A tryptophan on a strand, with leucines, valines and aromatic residues nearby, marked the binding site on the target, a cupin domain protein from Planctomycetia. The starting design was a 90-residue minibinder that laid two helices against this site. All structures and changes in binding described here were computed, and none was checked by experiment.

Target sequence: MQQNLFGNIPSSLPDELIETLASGDKVRVERIVSQGHHSAEDFWYDQEEAEWVLLLKGNARLVFQDPAEAVELQPGDYVLIAAHRKHRVDWTAPDTQTIWLAVFFRESTDD

Starting binder: EEEERRSRSSFSFESNPVFALAVSLSIAYLLELYLSNDLSLREVLELIIEAFEEIREAVEGGELGEGMTEEEVRAWVERMLQRIRRRRRR

This is the structural model for those sequences.
Amino acid sequence: MQQNLFGNIPSSLPDELIETLASGDKVRVERIVSQGHHSAEDFWYDQEEAEWVLLLKGNARLVFQDPAEAVELQPGDYVLIAAHRKHRVDWTAPDTQTIWLAVFFRESTDD
Amino acid sequence: EEEERRSRSSFSFESNPVFALAVSLSIAYLLELYLSNDLSLREVLELIIEAFEEIREAVEGGELGEGMTEEEVRAWVERMLQRIRRRRRR
């Protein structure tokens, strides 16, 4: 089976397309495709996992709390989001597909 | 194991900045190989999982630590990635 990070994406995306591409003991890799999708008003992610996320195509803006920060993303940009760092997707470009590669991981059980 | 405890204490909030840097460098390296058609997507995804495990073990064991510069971490990552790629190819 041929696999391509830029392929096999429906032309219509009523919701973000989220696919797990691979997983291991404490790590998961997802492809996420957005097209104008963004977090609901007042919604903030607060994740148990840290997240390394790369924008492969498109454009997006992430907004963080503590400290408050907005990050504009274009292809090639990545962000490391610490576990429990509250963030949200403020917008994604509506006129193209925005493709993200996200790696979620947990630190060791050293707690 | 003693290094593991010290490393964990040092990285409590930025949550292992050496770990995060090593992961970022590894993924960037592997994606470059994917985009240049040197690796298939399946190979990249498998190597990401293996690299994560190698990096976690290295941080826990003290081989990767707070005192390393970005250049030293990059060199370690490149050697680790070449090692796991060769192991897979045999």
């Amino acid at each position: 089976m041929q696999q391509n990070l830029f392929g096999n994406i429906p032309s219509s995306l009523p919701d973000e397309l989220i696919e797990t591409l691979a997983s291991g003991d404490k790590v998961r890799v997802e492809r996420i495709v957005s097209q104008g999708h963004h977090s609901a008003e007042d919604f903030w992610y607060d994740q148990e996992e840290a997240e390394w996320v790369l924008l492969l195509k498109g454009n997006a803006r992430l907004v963080f709390q503590d400290p408050a920060e907005a990050v504009e993303l274009q292809p090639g940009d990545y962000v490391l989001i610490a576990a429990h760092r509250k963030h949200r997707v403020d917008w994604t470009a509506p006129d193209t597909q925005t493709i993200w590669l996200a790696v979620f991981f947990r630190e060791s059980t050293d707690d | 194991e003693e290094e593991e405890r010290r490393s964990r204490s040092s990285f409590s909030f930025e949550s292992n900045p050496v770990f995060a840097l090593a992961v970022s460098l590894s993924i960037a390296y592997l994606l470059e190989l994917y985009l240049s058609n040197d690796l298939s997507l399946r190979e990249v995804l498998e190597l990401i999982i293996e690299a994560f495990e190698e990096i976690r073990e290295a941080v826990e064991g003290g081989e990767l630590g707070e005192g390393m510069t970005e250049e030293e971490v990059r060199a370690w990552v490149e050697r680790m990635l070449q090692r796991i790629r060769r192991r897979r190819r045999r």

Each step made one or more substitutions in the template, meaning the best binder found up to that point.

## Step 1: Leu41→Ile + Leu45→Phe

In this binder, Leu41→Ile + Leu45→Phe was predicted to reduce binding. In the template's second helix, Leu41 lay against target Gln3, Asn4 and Leu5, and Leu45 against target Leu21 and Val29. The variant could not be placed reliably on the target. Either the branching of isoleucine or the bulk of phenylalanine may have spoiled the fit.

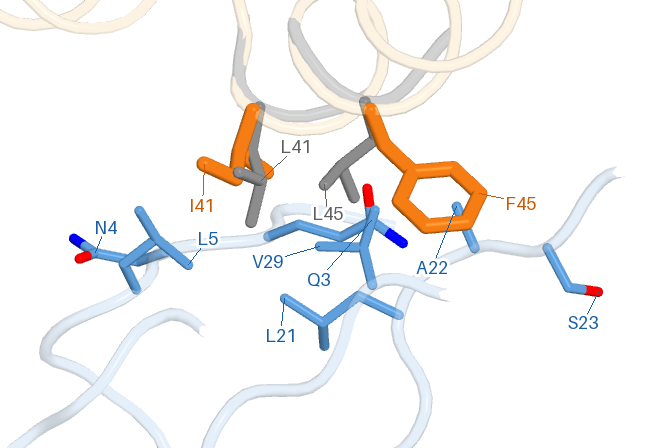
Leu41→Ile + Leu45→Phe laid onto the earlier pose near target Gln3, Leu5, Leu21 and Val29, with old side chains gray, new ones orange and target residues blue. Here and below, any dashes link polar atoms that lie close in one sampled model; the discussion ignores those that don't recur across predictions.

## Step 2: Arg42→Ser + Leu45→Met

Arg42→Ser + Leu45→Met left the modelled complex about as stable as before. Binder Arg42 had only grazed target Gln3, and serine made no lasting contact. Met45 kept target Leu21 and Val29 and added Ala22, suggesting that a flexible hydrophobic chain could stand in for leucine. The template was retained.

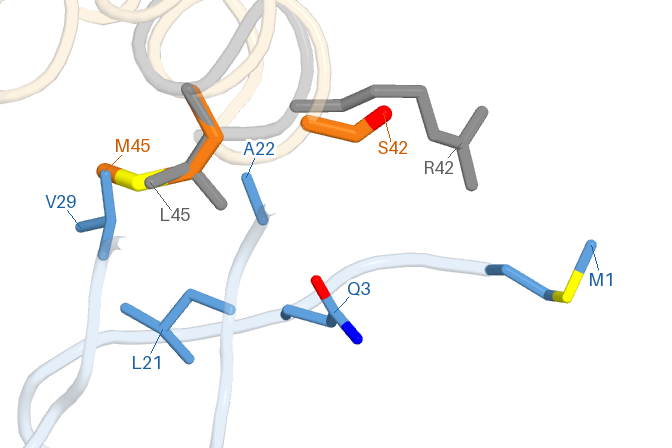
Arg42→Ser + Leu45→Met with target Gln3, Leu21, Ala22 and Val29.

## Step 3: Leu41→Asn

With Leu41→Asn, predicted binding came out weaker than for the template. No dependable pose emerged to replace leucine's contacts with target Gln3, Asn4 and Leu5. Asparagine is similar in size but polar, so this N-terminal stretch of the target probably preferred a nonpolar partner.

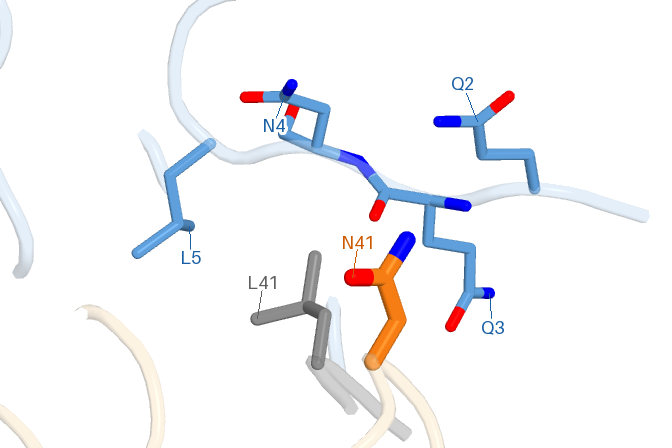
Leu41→Asn laid onto the earlier pose beside target Gln2, Gln3, Asn4 and Leu5.

## Step 4: Ala20→Tyr

In the Ala20→Tyr variant, the computed interaction was greatly strengthened. Ala20, in the binder's first helix, had scarcely reached target Leu80, whereas tyrosine covered Ala50, Leu80 and Phe105. The pose shifted, bringing binder Phe19 against target Glu107 and binder Val23 against Phe105, while binder Ser24 drew back from target Tyr78. The ring apparently filled hydrophobic space that a methyl group had left open. This variant became the template.

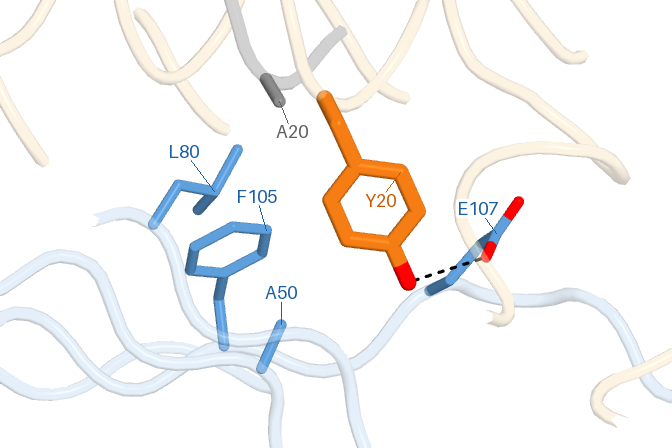
Ala20→Tyr with target Ala50, Leu80, Phe105 and Glu107.

## Step 5: Ile48→Ala

The Ile48→Ala variant was predicted to perform far worse than the template. Ile48, in the second helix, had only brushed target Val29 and Val103, yet the variant had no trustworthy pose. Such light contacts did not explain the loss; isoleucine may have supported neighbouring side chains or the binder's own fold.

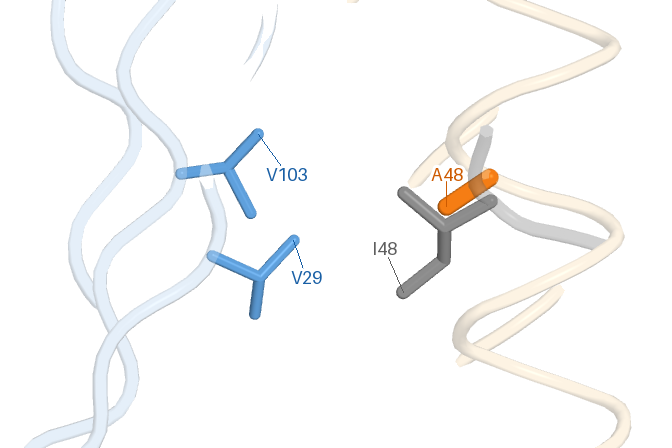
Ile48→Ala with target Val29 and Val103.

## Step 6: Ile27→Val + Phe52→Trp

Ile27→Val + Phe52→Trp was expected to strongly disfavor complex formation. Binder residue 27 still met target Trp52 and Val103, and binder residue 52 still met target Lys26, Val27 and Phe105. Elsewhere, binder Arg56 lost its hydrogen bond to the backbone of target Asp25. Keeping the same partners evidently did not guarantee the same fit, although neither substitution could be blamed individually.

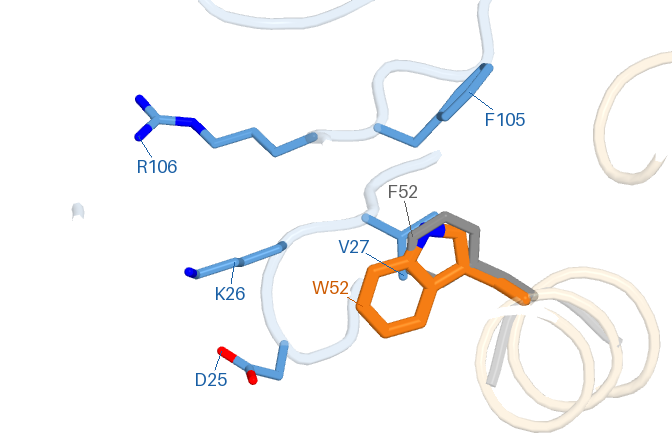
Phe52→Trp with target Asp25, Lys26, Val27 and Phe105.

## Step 7: Arg56→Tyr

In this binder, Arg56→Tyr boosted predicted binding. Arginine, in the second helix, had made a salt bridge and a backbone hydrogen bond with target Asp25. Tyrosine instead rested against target Lys26, Arg106 and Thr109 and hydrogen-bonded to the Arg106 backbone.

As the pose shifted, binder Ile49 gained target Gly24 and binder Phe52 traded Lys26 for Val103, while binder Tyr20 lost target Ala50. A neutral ring may have suited these loops better than a positive charge beside lysine and arginine. The substitution was carried forward.

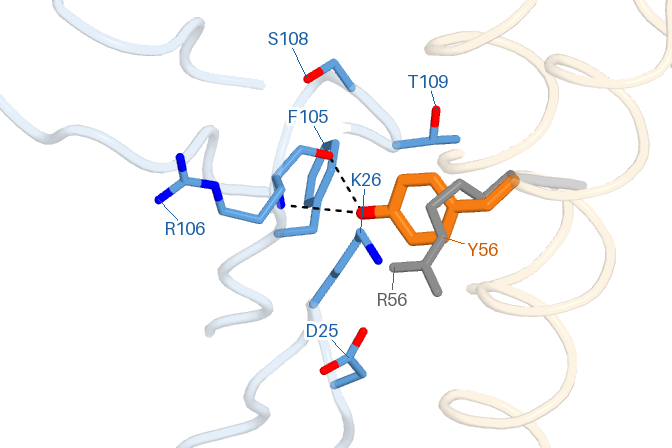
Arg56→Tyr with target Asp25, Lys26, Arg106 and Thr109.

## Step 8: Ser24→Tyr

Ser24→Tyr left the predicted stability of the complex essentially unchanged. Serine, in the first helix, had lightly touched target Trp52, Tyr78 and Leu80. Tyrosine settled against Tyr78, but binder Leu35 lost target Phe6. Extra aromatic surface brought no net benefit here, and the template stayed.

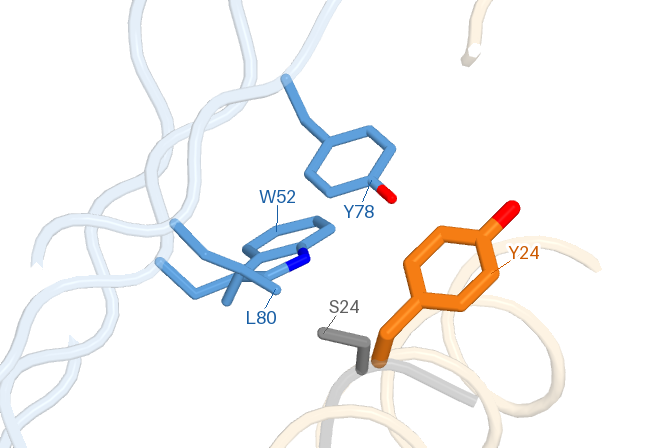
Ser24→Tyr with target Trp52, Tyr78 and Leu80.

## Step 9: Phe52→Thr

With Phe52→Thr, modelled binding came out much weaker than for the template. The binder's phenylalanine had spanned target Val27, Val103 and Phe105, but threonine reached only Val27. Binder Tyr56 also lost its hold on target Arg106, though Tyr20 regained target Ala50. A small polar residue probably left this hydrophobic patch underfilled.

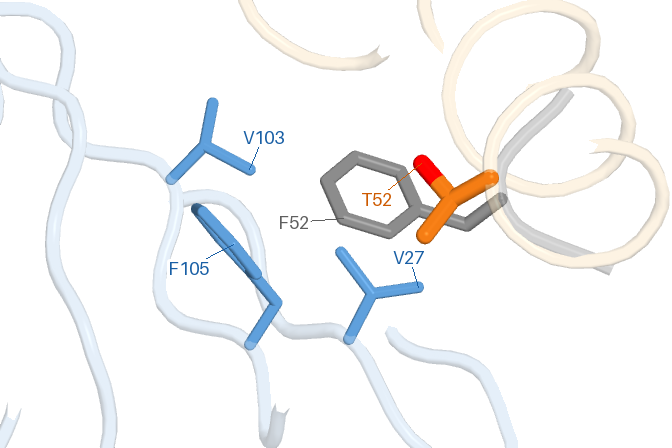
Phe52→Thr with target Val27, Val103 and Phe105.

## Step 10: Val23→Leu

In the Val23→Leu variant, the predicted interaction was weakened. Valine, in the first helix, had touched target Phe105; leucine met Trp52 instead. Binder Phe13 gained target Phe105 and Glu107, but binder Leu31, Ile49 and Phe52 lost target Trp52, Gly24 and Val103, respectively. The longer chain seemed to disturb the seating of both helices.

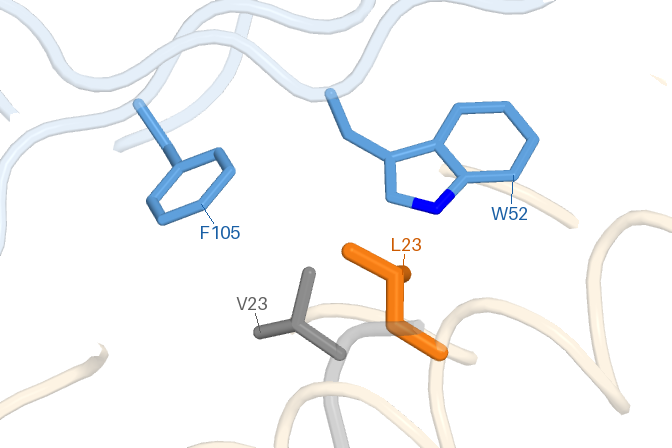
Val23→Leu with target Trp52 and Phe105.

## Step 11: Glu60→Leu

Against the target, the Glu60→Leu variant performed far worse than the template in the predictions. Glutamate, in the second helix, had leaned on target Thr109, while leucine found no steady partner. The pose moved, and despite new contacts elsewhere, binder Tyr20 lost target Phe105 and its hydrogen bond to Glu107. A polar side chain may have helped anchor the target's C-terminal loop.

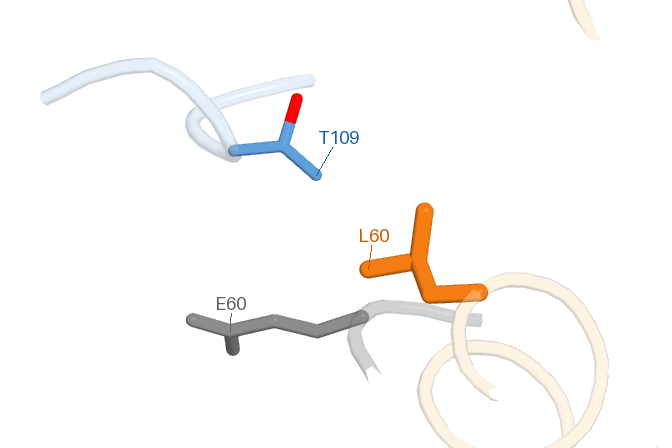
Glu60→Leu with target Thr109.

## Step 12: Glu1→Gly + Leu31→Val

Glu1→Gly + Leu31→Val was predicted to favor complex formation. Binder residue 1 had no persistent target contact before or after. Leu31, in the first helix, had pressed against target Trp52 and Leu101, whereas valine just skimmed Leu54 and Leu101. Binder Leu35 gained target Leu56, and binder Tyr56 lost some packing against target Arg106. The smaller residue may have let the helix settle, but the contacts did not clearly explain the gain, and neither substitution was tested alone. Both entered the template.

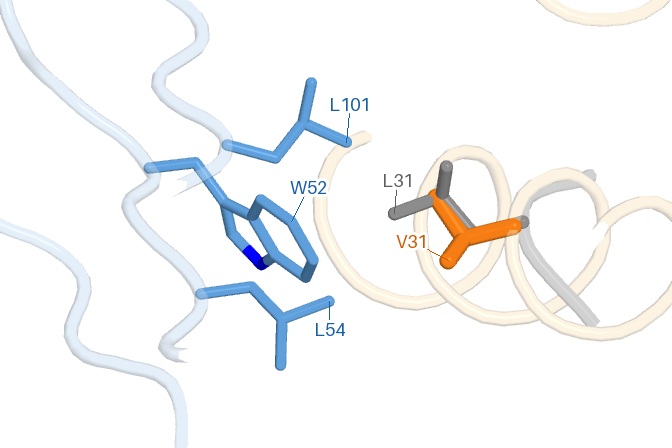
Leu31→Val with target Trp52, Leu54 and Leu101.

## Step 13: Leu45→Ala

In this binder, Leu45→Ala sharply reduced predicted binding. Alanine remained near target Leu21 and Val29 but lost Ala22, and binder Ile49 lost target Gly24. Binder Val31, Leu41 and Ile48 made new contacts without compensating. Together with the tolerated methionine, this suggested that position 45 needed enough hydrophobic volume to cover these strand residues.

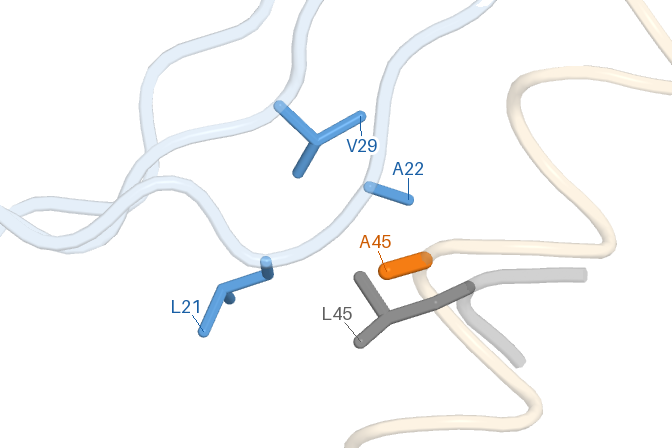
Leu45→Ala with target Leu21, Ala22 and Val29.

## Step 14: Ser24→Ala + Ala28→Lys

Ser24→Ala + Ala28→Lys had no clear effect on the computed stability of the complex. Binder Ser24 had lain against target Tyr78, and Ala28 had grazed target Trp52. The roles swapped, with Lys28 on Tyr78 and Ala24 just reaching Trp52, while binder Tyr56 lost target Thr109. This face of the first helix appeared permissive, and the template was kept.

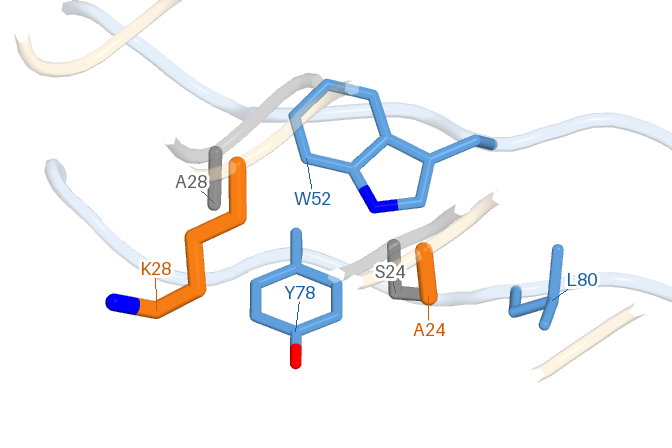
Ser24→Ala + Ala28→Lys with target Trp52, Tyr78 and Leu80.

## Step 15: Phe19→Val

With Phe19→Val, predicted binding came out about equal to the template's. The first-helix phenylalanine had touched target Phe105, and valine made no stable contact. Binder Tyr20, Val23 and Phe52 also bordered that ring, which perhaps made Phe19 dispensable. The substitution was not adopted.

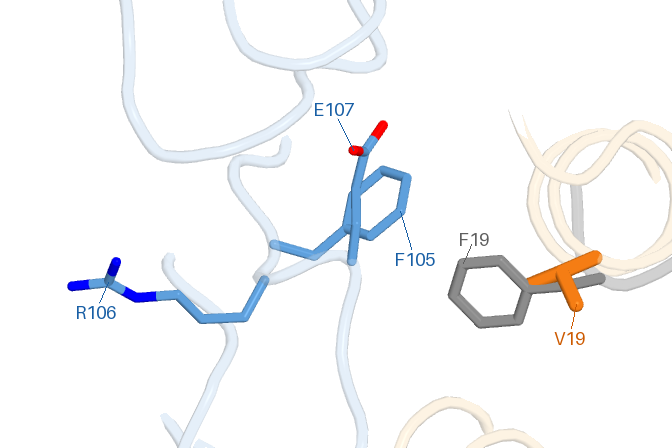
Phe19→Val with target Phe105, Arg106 and Glu107.

## Step 16: Leu35→Tyr + Tyr56→Asp

In the Leu35→Tyr + Tyr56→Asp variant, the modelled interaction was weakened. At binder position 35, tyrosine kept target Leu56 but lost Phe6. Binder Asp56 hydrogen-bonded to target Ser108, giving up the ring's contacts with Lys26, Arg106 and Thr109. Binder Tyr20 and Tyr34 also lost hydrogen bonds to target Glu107 and Asn4, respectively. The new contacts, including a hydrogen bond from binder Ser24 to target Trp52, apparently fell short, though either substitution could have been responsible.

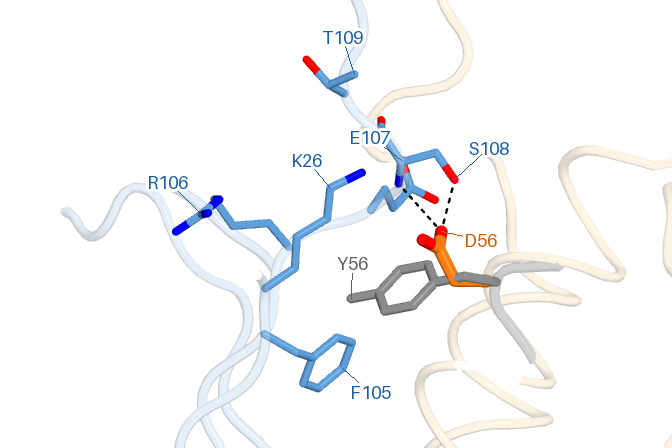
Tyr56→Asp with target Lys26, Arg106, Ser108 and Thr109.

## The resulting binder

The best design came from step 12 and carried Glu1→Gly + Ala20→Tyr + Leu31→Val + Arg56→Tyr. It was predicted to bind far better than the start, with a confidently modelled interface.

Final binder: GEEERRSRSSFSFESNPVFYLAVSLSIAYLVELYLSNDLSLREVLELIIEAFEEIYEAVEGGELGEGMTEEEVRAWVERMLQRIRRRRRR

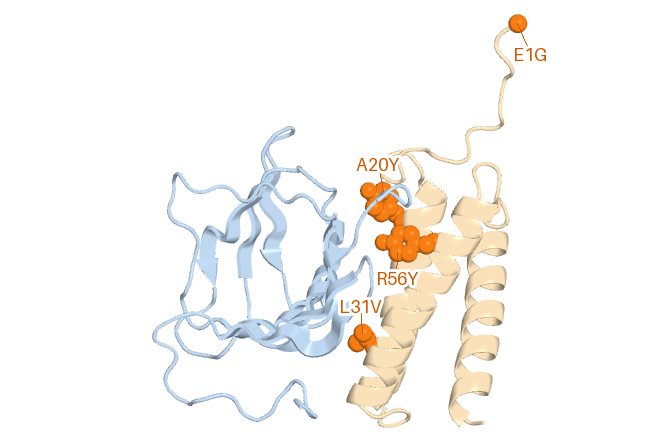
The whole final complex, with the target pale blue, the binder pale orange and side chains that differ from the start as orange spheres.

The predictions favored aromatic residues at binder positions 20 and 52, around target Phe105: tyrosine reaching target Leu80 and Glu107, and phenylalanine spanning target Val27 and Val103. Along the second helix they favored leucine at 41, leucine or methionine at 45, and isoleucine at 48. The target's C-terminal loop was best served by tyrosine at binder position 56 and glutamate at 60, which hydrogen-bonded to the Arg106 backbone and Thr109, respectively.

In the first helix, valine suited position 23 and, alongside Gly1, position 31, while positions 19, 24 and 28 tolerated change. Binder Phe13, Ile27, Tyr34, Leu35 and Ile49 also lined the interface but were never varied alone. The predictions argued against polar residues at 41 or 52, alanine at 45 or 48, and leucine at 23 or 60.